Biochemist: The target is diaminopimelate epimerase from Bacillaceae: MQDYKFKFFISRVEELESANGITEKTAFVDTRILYGEQEIYKGSIRVRFNDHGTFPNPADIMAAVSQKSLRQLLAAEAKRYVKPQRRWL

The starting nanobody, numbered sequentially along its chain, is: QVQLVESGGGLVQPGGSLRLSCAASGFTFSDYSMNWVRQPPGKGLEWVSGISWNGERKTYADSVEGRFTIIRDNDKKMVYLQMTSLKTEDTAVYYCARENYGSSFNSPEDGAVEGQGTQVTVSS

The two are predicted to dock like this:
């Protein structure tokens, strides 16, 4: 009866300007994934964002875990973690 | 029910010090990273500092690095912000923040700032 647990911490934010004048930023999210007490991943996931959206980096997610359903869950959880913080990042 | 209660704010002269406290209840405190954010008069929220769930990682806004220290005590379910060398530009309402899910997905502000805040005024 073990579920995945995600622990996140934004370690850094970089600002990027796009050609169309929309400011985008990248949050570098230190991430741990636990299954029960076992750490199955520890690393950094980049999450790009602007005023309109929040986009976890697909390549970072693919490198972190191999199972498709866990990739989808990681992407959703990372987005959920970053989205409410956009106002002050 | 999640509660965050900030305290320790007040009026202080430039160069002075204050220690803000945040008492947390209603959730497994040691599972969450915590942040301090502030709202200067007439402005939006500004991130100040963050600390990882186990306290091993700490981050600071450039404007406060070297002057402020974030601390957590998981046994007491407390986060602190030790402020020194205070400047008039540090004047703000300071909030302790935990990230949350649910209805707050529609607005970062709804999910990110849960306490009432504590006023810090730096004035000669």
């Amino acid at each position: 009866m073990q579920d995945y647990k995600f622990k996140f911490f934004i370690s850094r934010v970089e600002e990027l300007e796009s050609a169309n004048g929309i400011t985008e930023k990248t949050a570098f999210v230190d991430t741990r994934i636990l299954y029960g007490e076992q750490e199955i991943y520890k690393g950094s996931i980049r999450v790009r964002f602007n005023d309109h959206g929040t986009f976890p980096n697909p390549a970072d997610i693919m490198a972190a875990v191999s199972q498709k359903s866990l990739r989808q869950l990681l992407a959703a959880e990372a987005k959920r973690y970053v989205k409410p913080q956009r106002r002050w990042l | 029910q999640v509660q965050l209660v900030e305290s320790g704010g007040g009026l202080v002269q430039p160069g002075g010090s204050l220690r803000l406290s945040c008492a947390a209840s209603g959730f497994t405190f040691s599972d969450y990273s915590m942040n301090w954010v502030r709202q200067p008069p007439g402005k939006g929220l500004e991130w100040v500092s963050g600390i990882s769930w186990n306290g091993e990682r700490k981050t600071y806004a450039d404007s406060v690095e070297g002057r402020f220290t974030i601390i957590r005590d998981n046994d007491k379910k407390m986060v602190y912000l030790q402020m020194t060398s205070l400047k008039t530009e540090d004047t703000a309402v300071y909030y302790c923040a935990r990230e949350n899910y649910g209805s707050s997905f529609n607005s970062p502000e709804d999910g990110a700032v849960e306490g009432q805040g504590t006023q810090v005024t730096v004035s000669s």

Structural biologist: All structures and binding effects here are computed, not measured, and may be mistaken.

Biochemist: Does R57F/T59E in the binder cost us any binding?

Structural biologist: Yes, predicted binding falls sharply. Both original residues lie against target F9, while R57 forms a salt bridge with target D30. The variant has no reliable pose, but removing that positive charge and adding an acid nearby may be responsible.

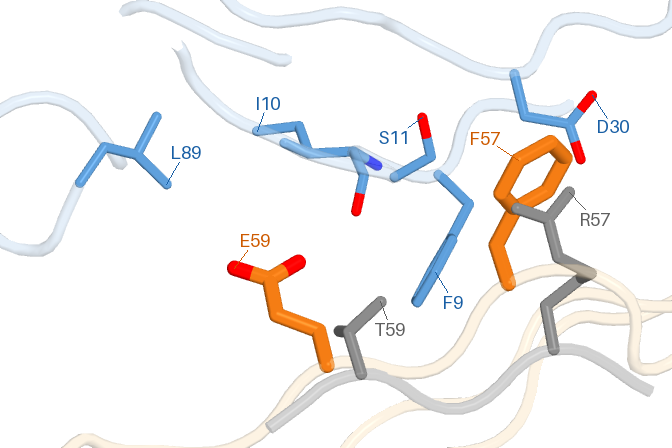
R57F/T59E beside target F9, I10, S11, D30 and L89, with old side chains gray, new ones orange and target residues blue. In every panel, a dashed line is a polar contact in that particular model; a bond that most other predictions lack is treated as absent in the text.

Biochemist: If S30D/I51V were built, would it beat the starting design?

Structural biologist: Most likely, by prediction, so it becomes the incumbent. Before and after, binder position 30 only grazes target K7, and position 51 target F9. Binder W53 gains contact with F9 and binder Y101 leaves target R80, so the benefit may be indirect.

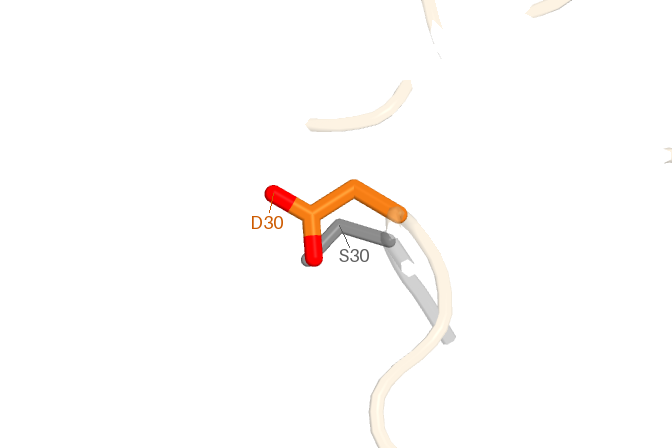
S30D, with no target residue close enough to draw.

Biochemist: Briefly, D31W/N100M and binding?

Structural biologist: Badly impaired in the model, with no dependable pose. Binder D31 pairs with target K5 and K7, whereas N100 only brushes target R80 and Y81. Losing those salt bridges is the likelier cause, though the mutations aren't separated.

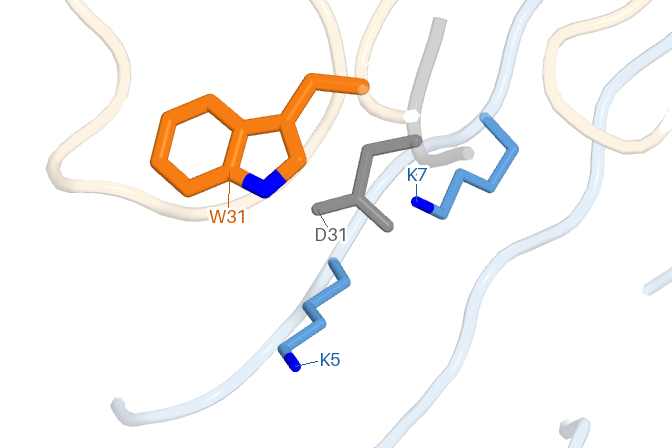
D31W with target K5 and K7.

Biochemist: Is G50Y favourable or unfavourable?

Structural biologist: It is predicted to be strongly unfavourable. Binder G50 just reaches target F9, and the variant cannot be placed confidently. There is probably no room for a ring where glycine sits.

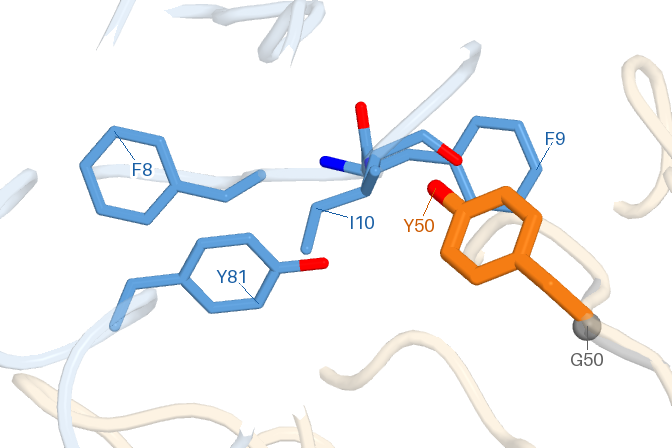
G50Y laid onto the earlier design's pose, with target F8, F9, I10 and Y81.

Biochemist: Does going back with V51I raise binding?

Structural biologist: No, it lowers predicted binding, so valine stays. Either side chain only skims target F9. With isoleucine, hydrogen bonds appear elsewhere, to target R80, Y81 and W88, but binder D31 loses its lysine salt bridges. The extra bulk may shift how the binder sits.

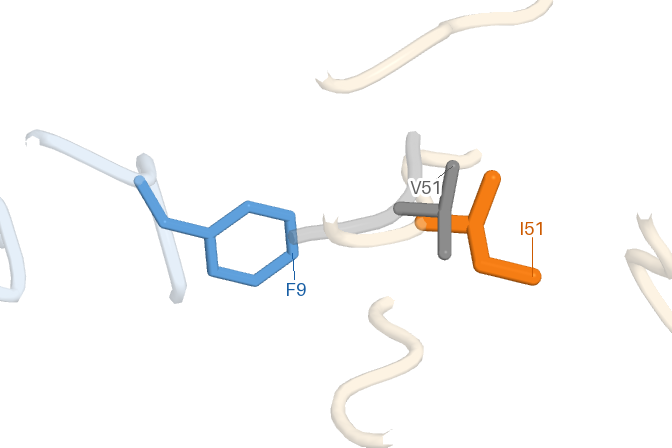
V51I with target F9.

Biochemist: Does T59I cost us anything?

Structural biologist: No, computed binding holds about level, and the incumbent stays. Isoleucine, branched like threonine, keeps the contacts with target F9 and S11, suggesting the hydroxyl is dispensable. Elsewhere, binder E99 loses touch with target Q85, and binder E114 with target R87.

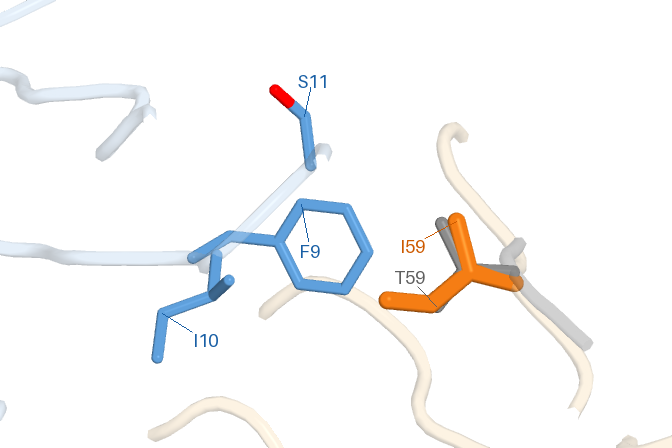
T59I with target F9, I10 and S11.

Biochemist: Would E99F/Y101D, once built, beat the incumbent?

Structural biologist: Probably not; it is expected to fall short. Binder F99 keeps target Y81 and Q85 and adds W88. However, binder Y101 rests on target F6 and F8 in the incumbent, while aspartate there scarcely reaches Y81. Binder A97 also leaves W88, and the E114 salt bridge goes. These losses may outweigh the added contact.

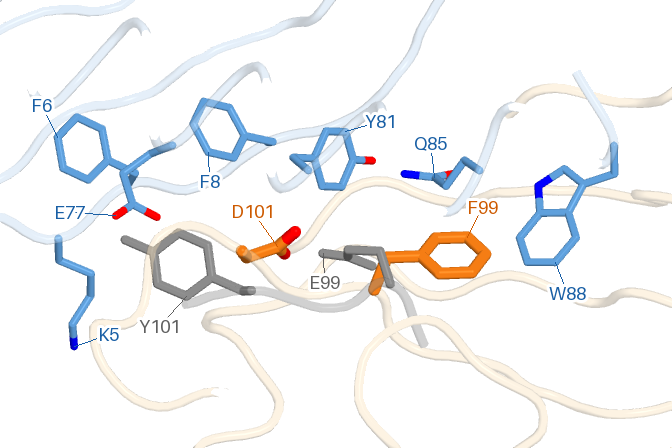
E99F/Y101D with target K5, F6, F8, E77, Y81, Q85 and W88.

Biochemist: In short, what does N100R do to binding?

Structural biologist: Improves it, in the prediction, and we carry it forward. Asparagine lightly touches target R80 and Y81, while arginine finds no lasting partner. Binder Y101 also loses target F8, and binder E114 its salt bridge, so the contacts don't explain the gain.

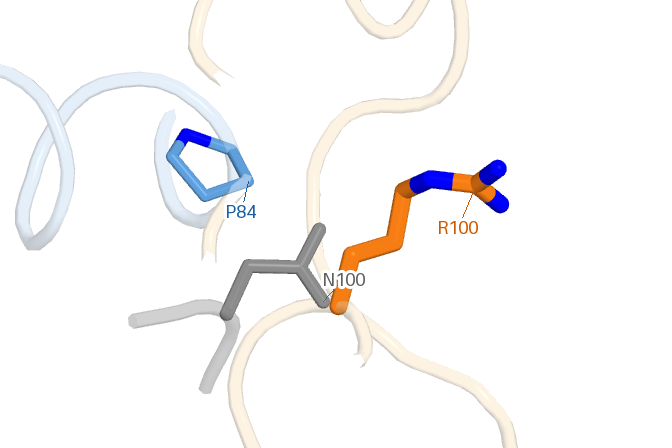
N100R with target P84.

Biochemist: Is R57E/F105D favourable or unfavourable?

Structural biologist: Very unfavourable, as modelled. Binder F105 only brushes target R80 and K83, and aspartate there gains salt bridges to target K79 and K83. But binder E57, though still against target F9, now puts a negative charge beside target D30. Turning that attraction into repulsion plausibly dominates.

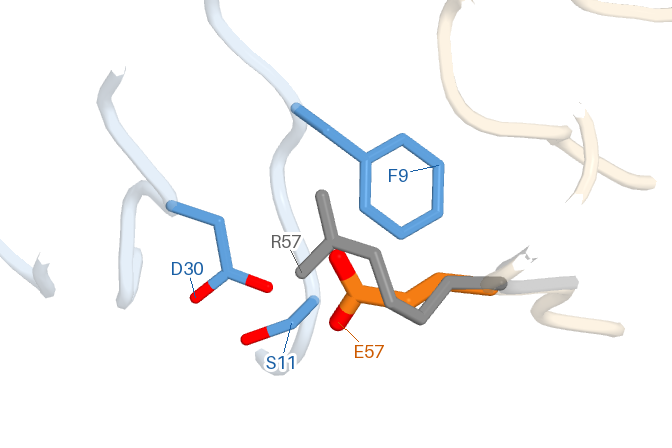
R57E with target F9, S11 and D30.

Biochemist: Tell me whether W53F raises binding.

Structural biologist: It doesn't; predicted binding drops steeply, leaving no trustworthy pose. Binder W53 spans target K7, F8, F9 and R32. Phenylalanine is aromatic too, but presumably too small to cover that patch.

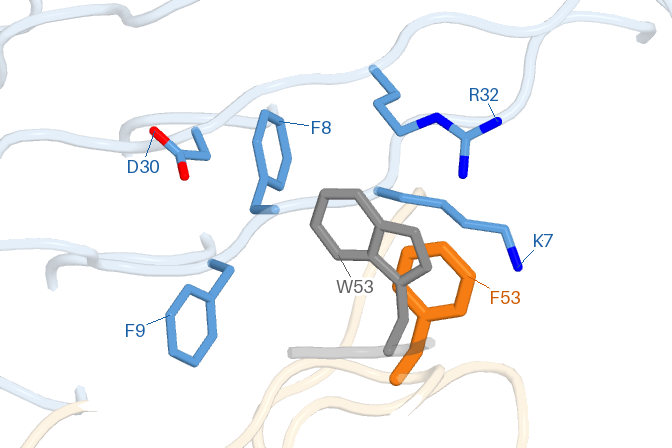
W53F with target K7, F8, F9, D30 and R32.

Biochemist: Do we give up any binding with S52G/G111N?

Structural biologist: Yes, a great deal by prediction. Binder S52 sits against target F9, which glycine hardly reaches. Binder G111 makes a backbone-to-backbone hydrogen bond with target P84, whereas asparagine merely grazes target R87. That bond may need glycine's flexibility, but either mutation could be responsible.

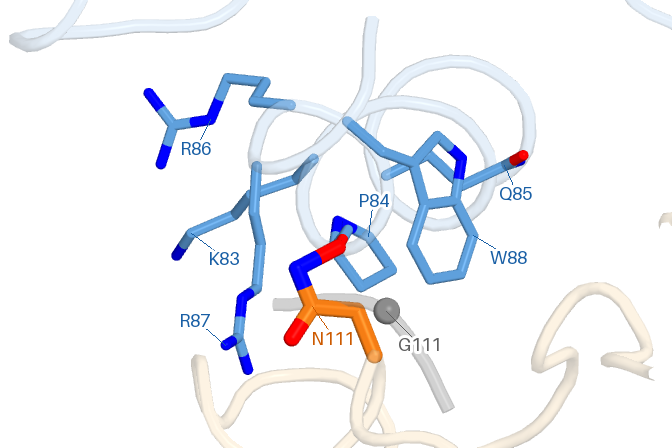
G111N with target K83, P84, Q85, R86, R87 and W88.

Biochemist: Suppose S103A/D110G were made. Would it outdo the incumbent?

Structural biologist: Probably not; it is computed to fall far short. Binder position 103 loses a faint contact with target R80. Binder D110 lies against target P84 and R87, and glycine trades that for a backbone hydrogen bond to R87, perhaps a poor exchange.

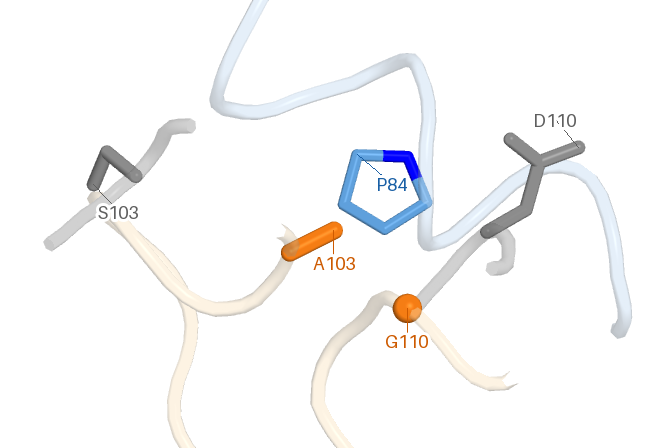
S103A/D110G with target P84, the old binder laid onto the new pose.

Biochemist: Briefly, D110H alone?

Structural biologist: It severely impairs modelled binding. Histidine holds on to neither target P84 nor R87. Together with the glycine variant, this suggests that a short acidic side chain suits the spot beside that arginine.

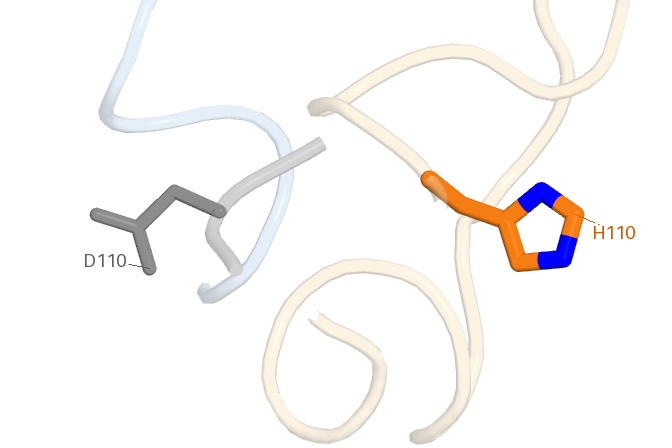
D110H, the old binder laid onto the new pose, with no target residue close enough to draw.

Biochemist: Would you call D31W/G102D favourable or unfavourable?

Structural biologist: Highly unfavourable in the prediction, with no credible pose. Binder G102 only skims target R80, while tryptophan again removes the charge that pairs with target K5 and K7. Both D31W variants fare alike, which implicates that mutation without isolating it.

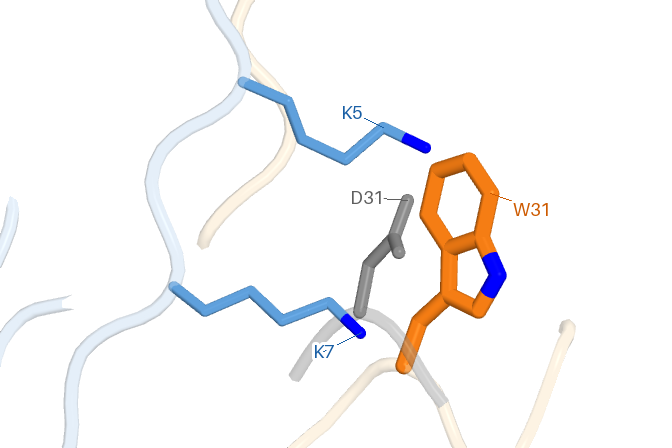
D31W beside target K5 and K7.

Biochemist: Does F105Q raise binding?

Structural biologist: It does in the model, making this the incumbent. Binder F105 has only glancing contact with target R80 and K83, and glutamine has none that persists. Elsewhere, target R87 gains packing from binder L45 and a salt bridge from binder E114. Replacing a little-used hydrophobic ring may let the loop settle differently.

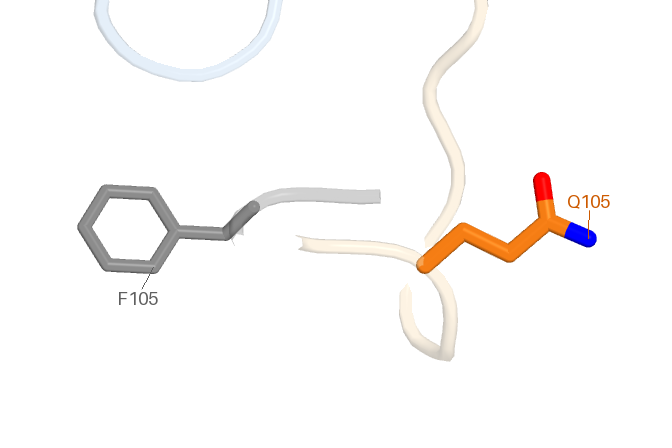
F105Q, the old binder laid onto the new pose, with no target residue near enough to show.

Biochemist: Is there a binding cost to S33L?

Structural biologist: Yes, a large predicted one, and the pose becomes uncertain. Binder S33 hydrogen-bonds to the backbone of target F8 and nestles against F9. Leucine cannot make that side-chain bond and probably crowds the strand.

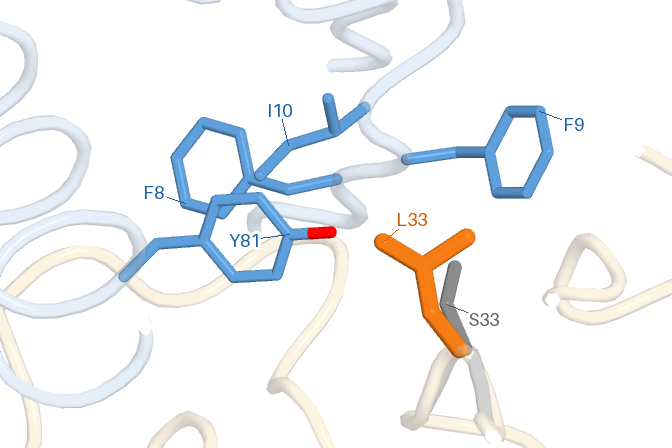
S33L laid onto the earlier design's pose, with target F8, F9, I10 and Y81.

Biochemist: Which design ranks best overall?

Structural biologist: The one carrying S30D/I51V/N100R/F105Q. It is predicted to bind far better than the start, with moderate confidence in its interface: QVQLVESGGGLVQPGGSLRLSCAASGFTFDDYSMNWVRQPPGKGLEWVSGVSWNGERKTYADSVEGRFTIIRDNDKKMVYLQMTSLKTEDTAVYYCARERYGSSQNSPEDGAVEGQGTQVTVSS

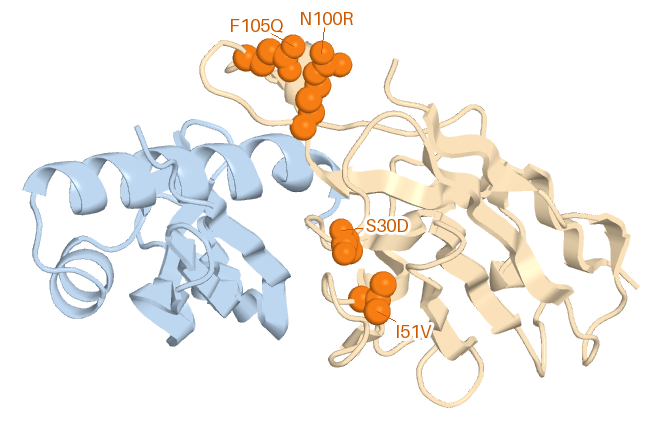
The final complex, target pale blue and binder pale orange, with side chains that differ from the start as orange spheres.

Biochemist: So what does this target want from a binder?

Structural biologist: Along the target's strands, the predictions favour matched charges around a close fit to F9. That means an acid at binder position 31 for target K5 and K7, arginine at 57 for target D30, and tryptophan's broad ring at 53. Binder S33, G50 and S52 are best left as they are, valine is preferred to isoleucine at 51, and 59 accepts threonine or isoleucine.

On the helical side, binder V37, L45, W47, A97 and A112 give target W88 a hydrophobic surround, though no variant probes them. Binder N35 and E99 meet target Q85, and binder E114 pairs with target R87. The predictions favour keeping binder D110, and probably G111 and Y101, while arginine at 100 and glutamine at 105 help without lasting contacts of their own. They argue against an acid facing target D30, bulk at binder 33 or 50, a smaller ring at 53, and giving up the charge at 31.